Nanobody variants against a phage XkdN-like protein

The target is a phage XkdN-like protein: MQEAFYKENAKAFRERECSIAPRFQRDGKEMLWKIRAISQAENAEIWKKSGEDPKRYESMVLAASVVFPDLKGADLQDSYGVMGAENLLEKMLTAGEFASLQEAVEAVNQ

The starting nanobody, numbered sequentially like the target: QVQLVESGGGLVQAGGSLRLSCAASGFTVSKNSMYWYRQAPGKEREWVAAIIVPVNLTRYADSVKGRFTISRDNAKNTVYLQMNSLKPEDTAVYYCNVLLYSDEDGRPDYWGQGTQVTVSA

Folding the sequences together gives this model.
């Protein structure tokens, strides 16, 4: 039935809570990250905004996929001395944590 | 230790085909975005193709789109660049590349030594 394809009848894009960086804790408990799939429209816009630079594009895709923590938060960015969510990820995460984020984002976009 | 070894370059006539290989060690190809770059004599190194892991997509520079295909064989830990309909302007040294982050070293890129592709008119 065609109505199943209407926006209001479709399930939302997939989201997952994931362990990305266990060293971020509150009250001794790890803060989980919330990761979402991106739409093809978002994907195309990010590619254009990256200046068609594949490495910048990848960082921007990763940043756009994160729902929590709020990488666009001014206070969070200021605490790392950066501007921009993709730059924040590169400053705040270890190489291993960054790789974990890449893997989680890949999984939700399947 | 991270290593990238390119092979498969050579001399080919315009319109021909070549397949380049990049054998990787010290990291897992299936879990990291992989890139091909090229550098012609007297020019800056330029990006050619990528496999971008977080979105499981390939991307190509406009100059090679439709002619080149990047792929990988995860069992062999190897990335390929299939180059079809080659033109003299494709003449360059082709490099395989991966970006692996390290807190101690900042942002180390790893590059192979390159493989020469020469396309004759």
């Amino acid at each position: 039935m065609q109505e199943a394809f209407y926006k209001e009848n479709a399930k939302a894009f997939r989201e997952r809570e994931c362990s990305i960086a266990p060293r971020f804790q509150r009250d001794g408990k790890e803060m989980l990250w919330k990761i979402r799939a991106i739409s093809q429209a978002e994907n195309a816009e990010i590619w254009k905004k990256s200046g068609e630079d594949p490495k910048r594009y990848e960082s921007m895709v990763l940043a756009a996929s994160v729902v929590f923590p709020d990488l666009k938060g001014a206070d969070l960015q200021d605490s790392y001395g950066v501007m921009g969510a993709e730059n924040l990820l590169e400053k705040m995460l270890t190489a291993g944590e960054f790789a974990s984020l890449q893997e989680a984002v890949e999984a939700v976009n399947q | 230790q991270v290593q990238l070894v390119e092979s498969g370059g050579g001399l080919v006539q315009a319109g021909g085909s070549l397949r380049l290989s990049c054998a990787a060690s010290g990291f897992t190809v299936s879990k990291n975005s992989m890139y091909w770059y090229r550098q012609a004599p007297g020019k800056e190194r330029e990006w050619v193709a990528a496999i971008i892991v977080p979105v499981n997509l390939t991307r190509y520079a406009d100059s090679v789109k439709g002619r080149f295909t990047i792929s990988r064989d995860n069992a062999k830990n190897t990335v390929y660049l299939q180059m079809n309909s080659l033109k003299p302007e494709d003449t360059a040294v082709y490099y395989c590349n991966v970006l692996l982050y390290s807190d101690e070293d900042g942002r180390p890129d790893y590059w192979g030594q390159g493989t020469q592709v020469t396309v004759s008119a």

All structures and effects on binding described here come from computational prediction, not from measurement.

In the Y101R variant, predicted recognition of the target is far poorer. The binder's Tyr101, in CDR3, rests against target Ala95 and Phe98, and with arginine there the binder has no reliable placement. Losing that nonpolar contact may matter in this starting design, which remains the baseline.

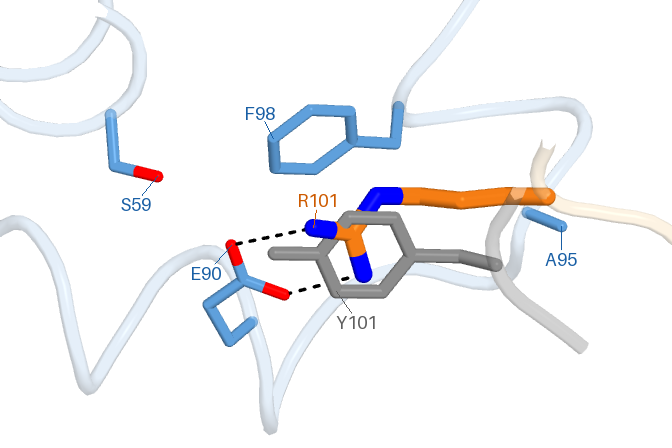
Y101R near target Glu90, Ala95 and Phe98, with the old side chain gray, the new one orange and target residues blue. Throughout, dashed lines are the polar contacts of just the one model drawn; the discussion ignores those that don't recur across predictions.

If I had to sum up the prediction for S33K with R107E, it'd be much worse. Binder Ser33, in CDR1, hydrogen-bonds to target Glu58, while Arg107 in CDR3 has no stable partner. Lysine complements glutamate in charge but may be too long here, though the uncertain complex leaves either substitution suspect.

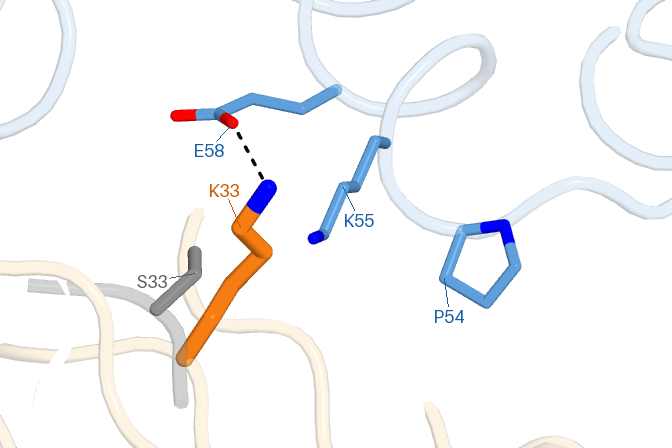
S33K with target Pro54, Lys55 and Glu58.

P54L renders the binder far more potent in the prediction. Its CDR2 proline touches target Glu58, Leu62 and Val105, with a backbone hydrogen bond to Asn109. Leucine keeps all this and also reaches Val61 and Gln102, although binder Val55 lets go of Val61. The longer nonpolar side chain probably fills this patch of helical surface better. This is the new baseline.

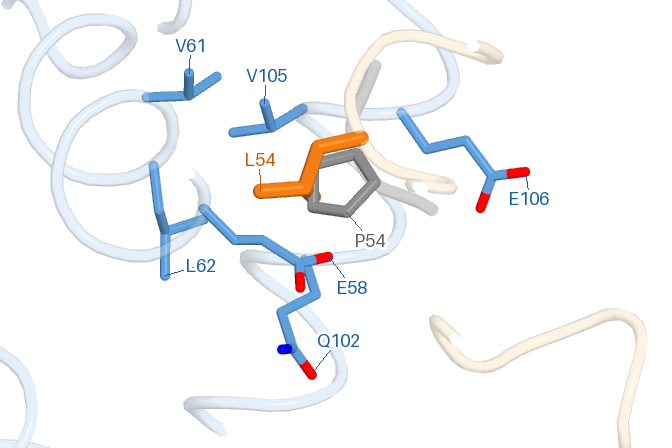
P54L among target Glu58, Val61, Leu62, Gln102 and Val105.

With N56F, L57N, R59A and Y101G, modelled recognition is poorer. In CDR2, Phe56 gains packing against target Gln110 and position 57 stays marginal, but Ala59 lacks arginine's hydrogen bond to target Tyr57. Gly101 gives up tyrosine's contact with target Ala95 and Ala99, and binder Leu54 slips off Val105. Together the losses seem to outweigh the gain.

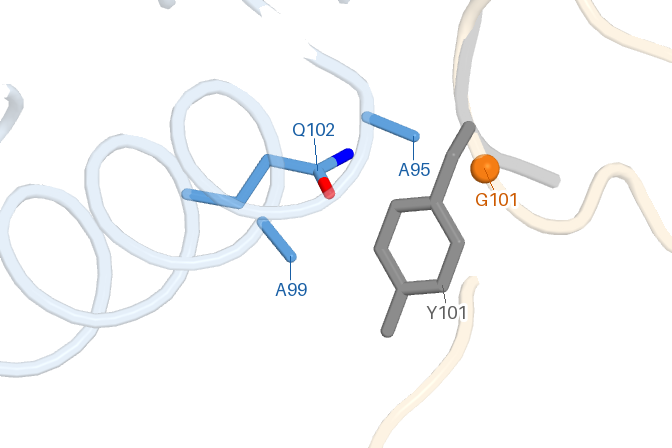
Y101G beside target Ala95, Ala99 and Gln102.

In a word, the prediction for V53K with R107K is neutral. Binder Val53 only grazes the target, whereas lysine forms a salt bridge to Glu106. Lys107 preserves the bridge to target Glu90 that arginine makes in this baseline. However, binder Leu54 loses its backbone bond to Asn109, perhaps cancelling the benefit. The baseline stays.

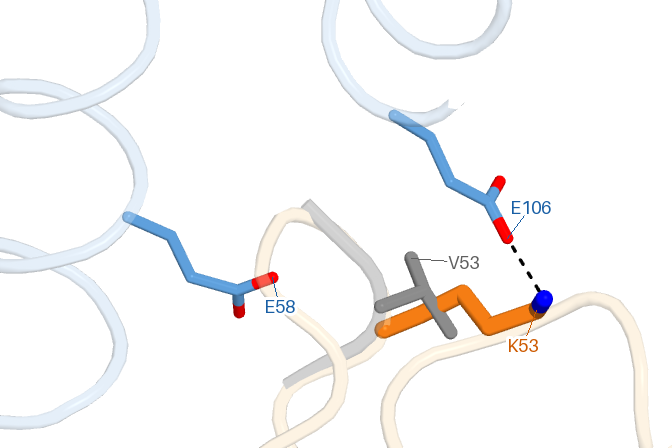
V53K with target Glu58 and Glu106.

Y35A, L54M, L57V and S102G together lower the binder's predicted potency. Met54 keeps leucine's contacts, and positions 57 and 102 had little to lose. Ala35 in CDR1, though, gives up tyrosine's packing on target Pro54 and Lys55 and its hydrogen bond to Glu58. Binder Tyr37, Asn97 and Asp109 also release Lys55. Despite some new packing elsewhere, removing the tyrosine looks the likeliest cause.

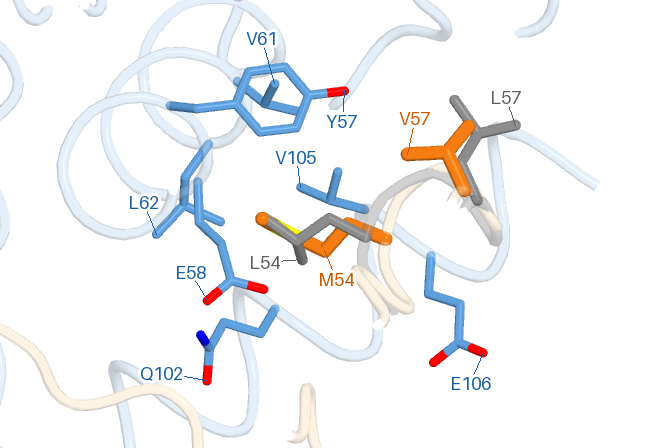
L54M and L57V with target Tyr57, Val61, Leu62 and Val105.

In the variant combining S33R, V53T, L54I and S102T, computed recognition is much poorer. No dependable complex emerges. Binder positions 53 and 102 were peripheral, so I suspect the bulky arginine replacing Ser33 at target Glu58, or isoleucine's branching close to the backbone where Leu54 fitted. Their effects can't be separated.

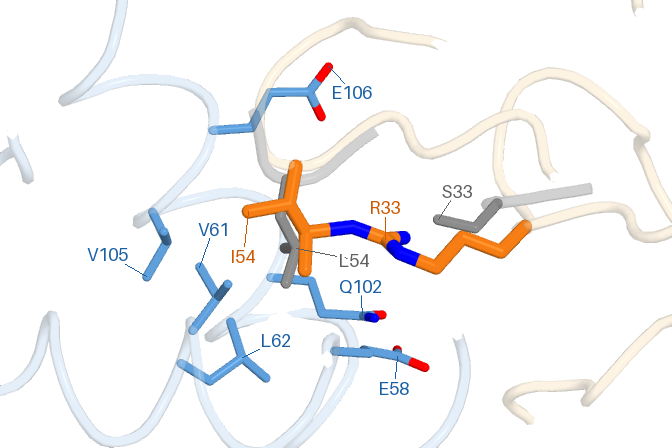
L54I and S33R with target Glu58, Val61, Leu62 and Val105.

My summary of the forecast for I52W with L54R is far worse. In the baseline, CDR2's Ile52 lies against target Tyr57 and Glu58, and Leu54 covers the nonpolar patch alongside. The variant finds no convincing position. Tryptophan may crowd the site, and arginine would bring charge to a greasy surface.

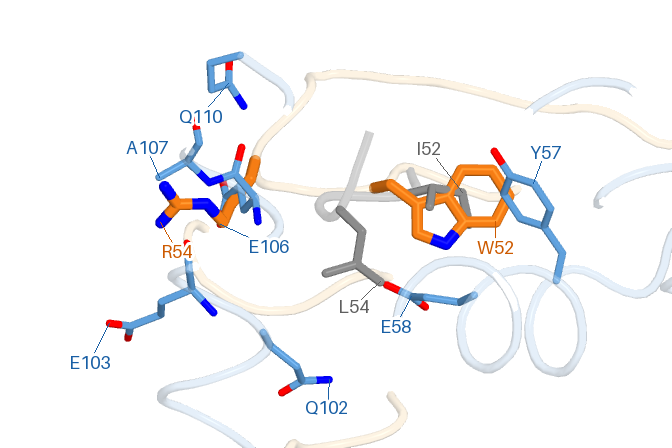
L54R and I52W laid onto the earlier design's pose, near target Tyr57, Glu58, Gln102 and Glu106.

Y35Q, L54M, S102R and R107I leave the binder far less potent, as modelled. They remove its Tyr35 ring and its Arg107 salt bridge to target Glu90, and add bulk near target Ala95. Methionine preserved position 54's contacts earlier, so the other substitutions seem likelier culprits, but the structure is too uncertain to tell.

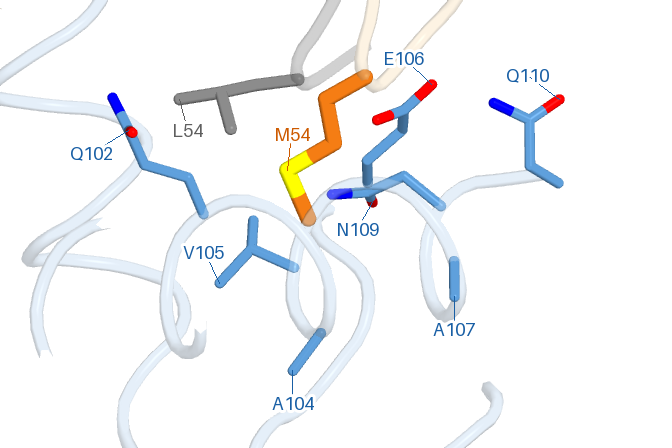
L54M laid onto the earlier design's pose, near target Gln102, Val105 and Asn109.

In the L100I and Y101R variant, predicted recognition is intact. Binder position 100 has no lasting contact either way. Arg101 trades tyrosine's packing on target Ala95 and Ala99 for a salt bridge to Glu90 and contact with Phe98. The same arginine was very costly in the starting design, so context matters: perhaps Leu54 now anchors the binder enough to permit the trade. The baseline is unchanged.

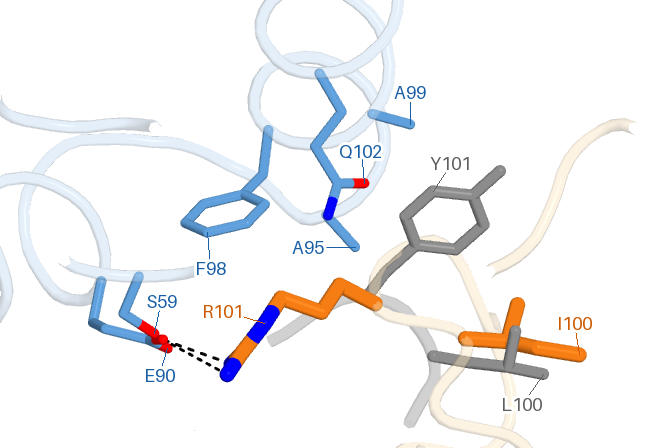
Y101R and L100I with target Glu90, Ala95, Phe98 and Ala99.

For Y35D, L54F, V55I and R59K, the computed verdict is much worse. Without a trustworthy complex, I can only infer why. Asp35 would put negative charge by target Glu58, and Phe54 may be too large for leucine's place. The other substitutions alter binder residues touching target Tyr57 and Trp47.

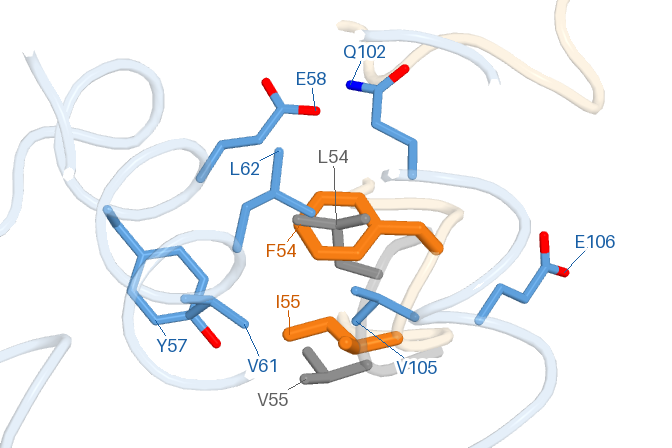
L54F and V55I with target Tyr57, Val61, Leu62 and Val105.

L99I with S102T renders the binder neither more nor less potent in the prediction. In CDR3, Ile99 leans on target Lys55 as leucine does, and Thr102 brushes Ala95 as serine does. These conservative substitutions keep the same contacts and are not carried forward.

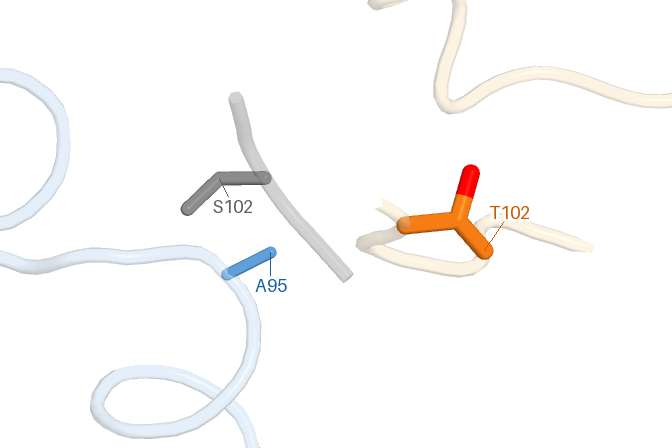
S102T near target Ala95, with the old binder laid onto the new pose.

In the V53R and N56H variant, modelled recognition is better. Both CDR2 positions previously just skimmed the target. Arg53 now packs against target Gln102 and Glu106, hydrogen-bonding to the former and forming a salt bridge with the latter. His56 bonds to the backbone of Glu106 and lies against that residue, Asn109 and Gln110. Larger polar side chains seem to suit this polar rim, though neither earns the credit alone. The pair joins the baseline.

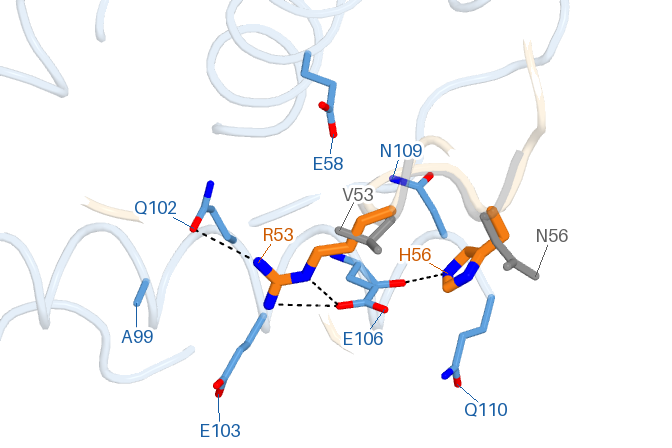
V53R and N56H with target Gln102, Glu106, Asn109 and Gln110.

If I had to give the R107K prediction one word, it'd be neutral. Binder Arg107 now rests on target Glu90 and Phe98, while lysine makes a salt bridge to Glu90. Binder Asp103 also gains a hydrogen bond to the backbone of target Gly96. The exchange appears even, and arginine stays.

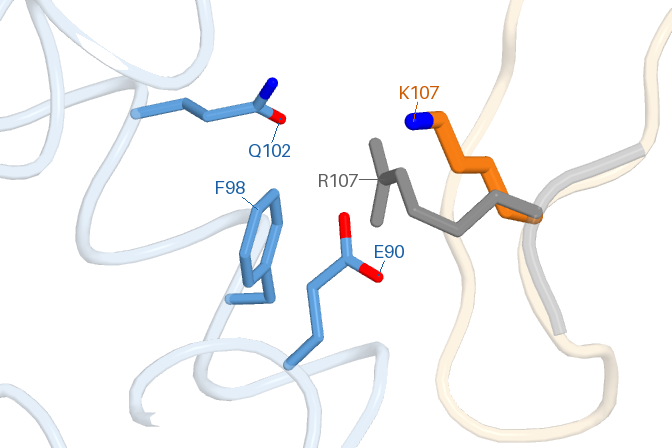
R107K with target Glu90, Phe98 and Gln102.

S33N makes the binder far less potent by prediction. Serine's hydrogen bond to target Glu58 gives way to a complex with no settled arrangement. Asparagine can also donate hydrogen bonds, so size and geometry probably matter here. That fits the earlier variants carrying lysine or arginine, and this time the substitution acts alone.

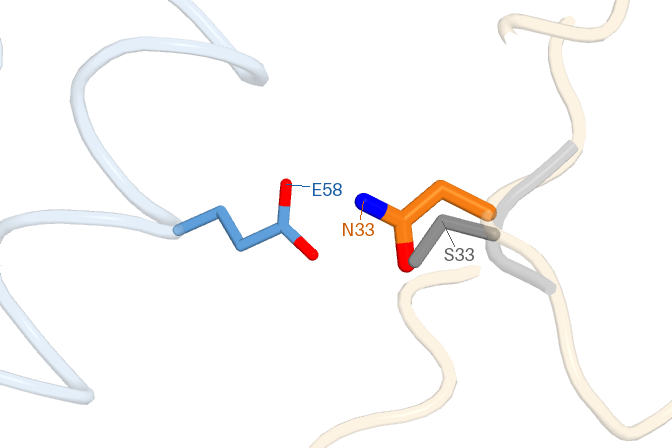
S33N beside target Glu58.

With V55T, D105I, P108R and D109E, predicted recognition is better. Binder Val55 packs against target Ile38 and Tyr57, whereas threonine hydrogen-bonds to Tyr57 and touches Asn43 and Val61. In CDR3, Glu109 keeps aspartate's salt bridge to target Lys55, positions 105 and 108 still make no sustained contact, and Asp103 gains the bond to target Gly96. Threonine's hydroxyl is a plausible contributor, but it isn't tested alone. All four substitutions enter the baseline.

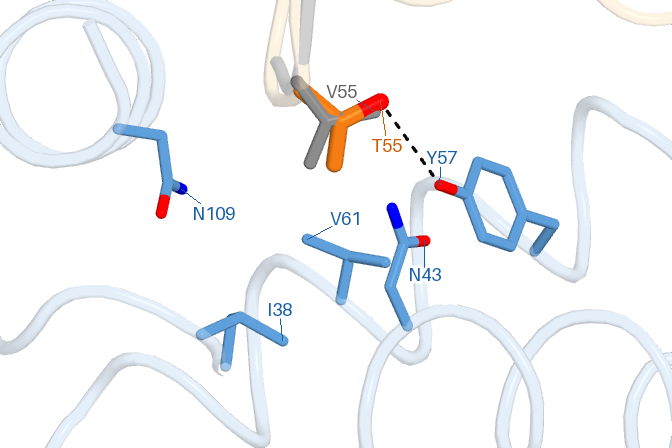
V55T among target Ile38, Asn43, Tyr57 and Val61.

I'd sum up the modelled result of Y35P, L54R, Y101N and S102K as far worse. The binder has no credible placement. It loses Tyr35, Leu54 and Tyr101, the last now lying on target Phe98, Ala99 and Gln102, and proline may also distort the strand at position 35. No single cause stands out.

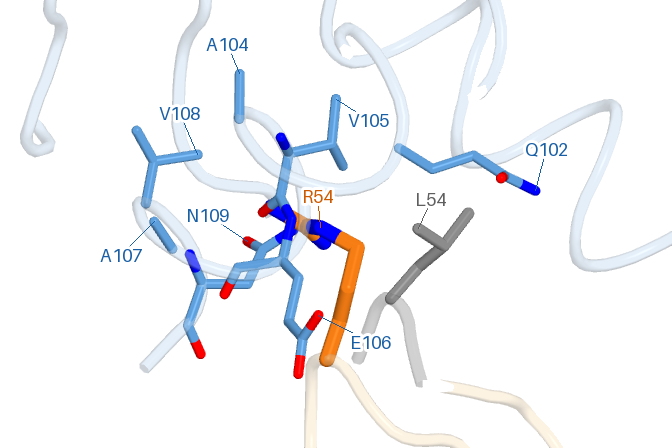
L54R laid onto the earlier design's pose, near target Gln102, Val105, Glu106 and Asn109.

L54N renders the binder much less potent in the prediction. Asparagine abandons leucine's contacts, including target Val61, Leu62 and Val105, and hydrogen-bonds to Glu106 instead. Binder Thr55 and His56 lose their hydrogen bonds too. New contacts elsewhere, including bonds to target Glu90, don't compensate. A nonpolar residue here apparently holds the surrounding loop in place.

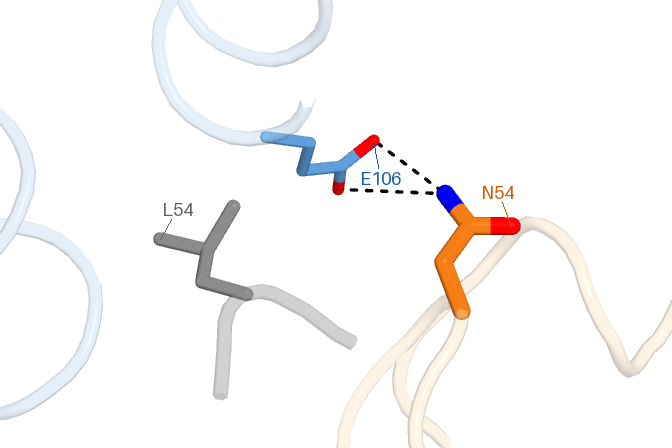
L54N near target Glu106, with the old binder laid onto the new pose.

The best design overall carries V53R, P54L, V55T, N56H, D105I, P108R and D109E. It is predicted to bind far better than the start, with a confidently modelled interface.

Its sequence is: QVQLVESGGGLVQAGGSLRLSCAASGFTVSKNSMYWYRQAPGKEREWVAAIIRLTHLTRYADSVKGRFTISRDNAKNTVYLQMNSLKPEDTAVYYCNVLLYSDEIGRREYWGQGTQVTVSA

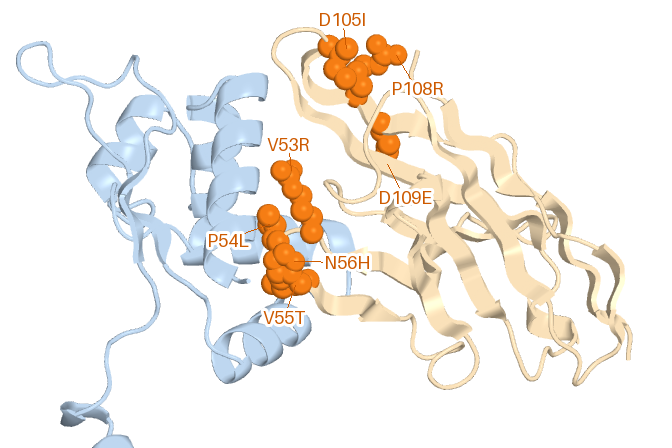
The final complex, target pale blue and binder pale orange, with side chains that differ from the start as orange spheres.

Against this target, the predictions favor leucine at binder position 54, covering target Val61, Leu62 and Val105. Around it they favor polar partners: Arg53 and His56 for the rim around target Glu106, and Thr55 and Arg59 for target Tyr57. These gains at 53, 55 and 56 come from combined substitutions, so their individual worth is uncertain.

They also favor keeping a small Ser33 and an aromatic Tyr35 at target Glu58, with Ile52 packed alongside. Binder Tyr37, Asn97 and an acidic residue at 109 hold target Lys55. The rest of CDR3 looks more forgiving, accepting similar residues at 99, 100, 102 and 107, while Tyr101 is the safer choice because arginine's result depends on context. The things to avoid, by these predictions, are enlarging binder Ser33, removing Tyr35, and putting a polar or charged side chain at position 54.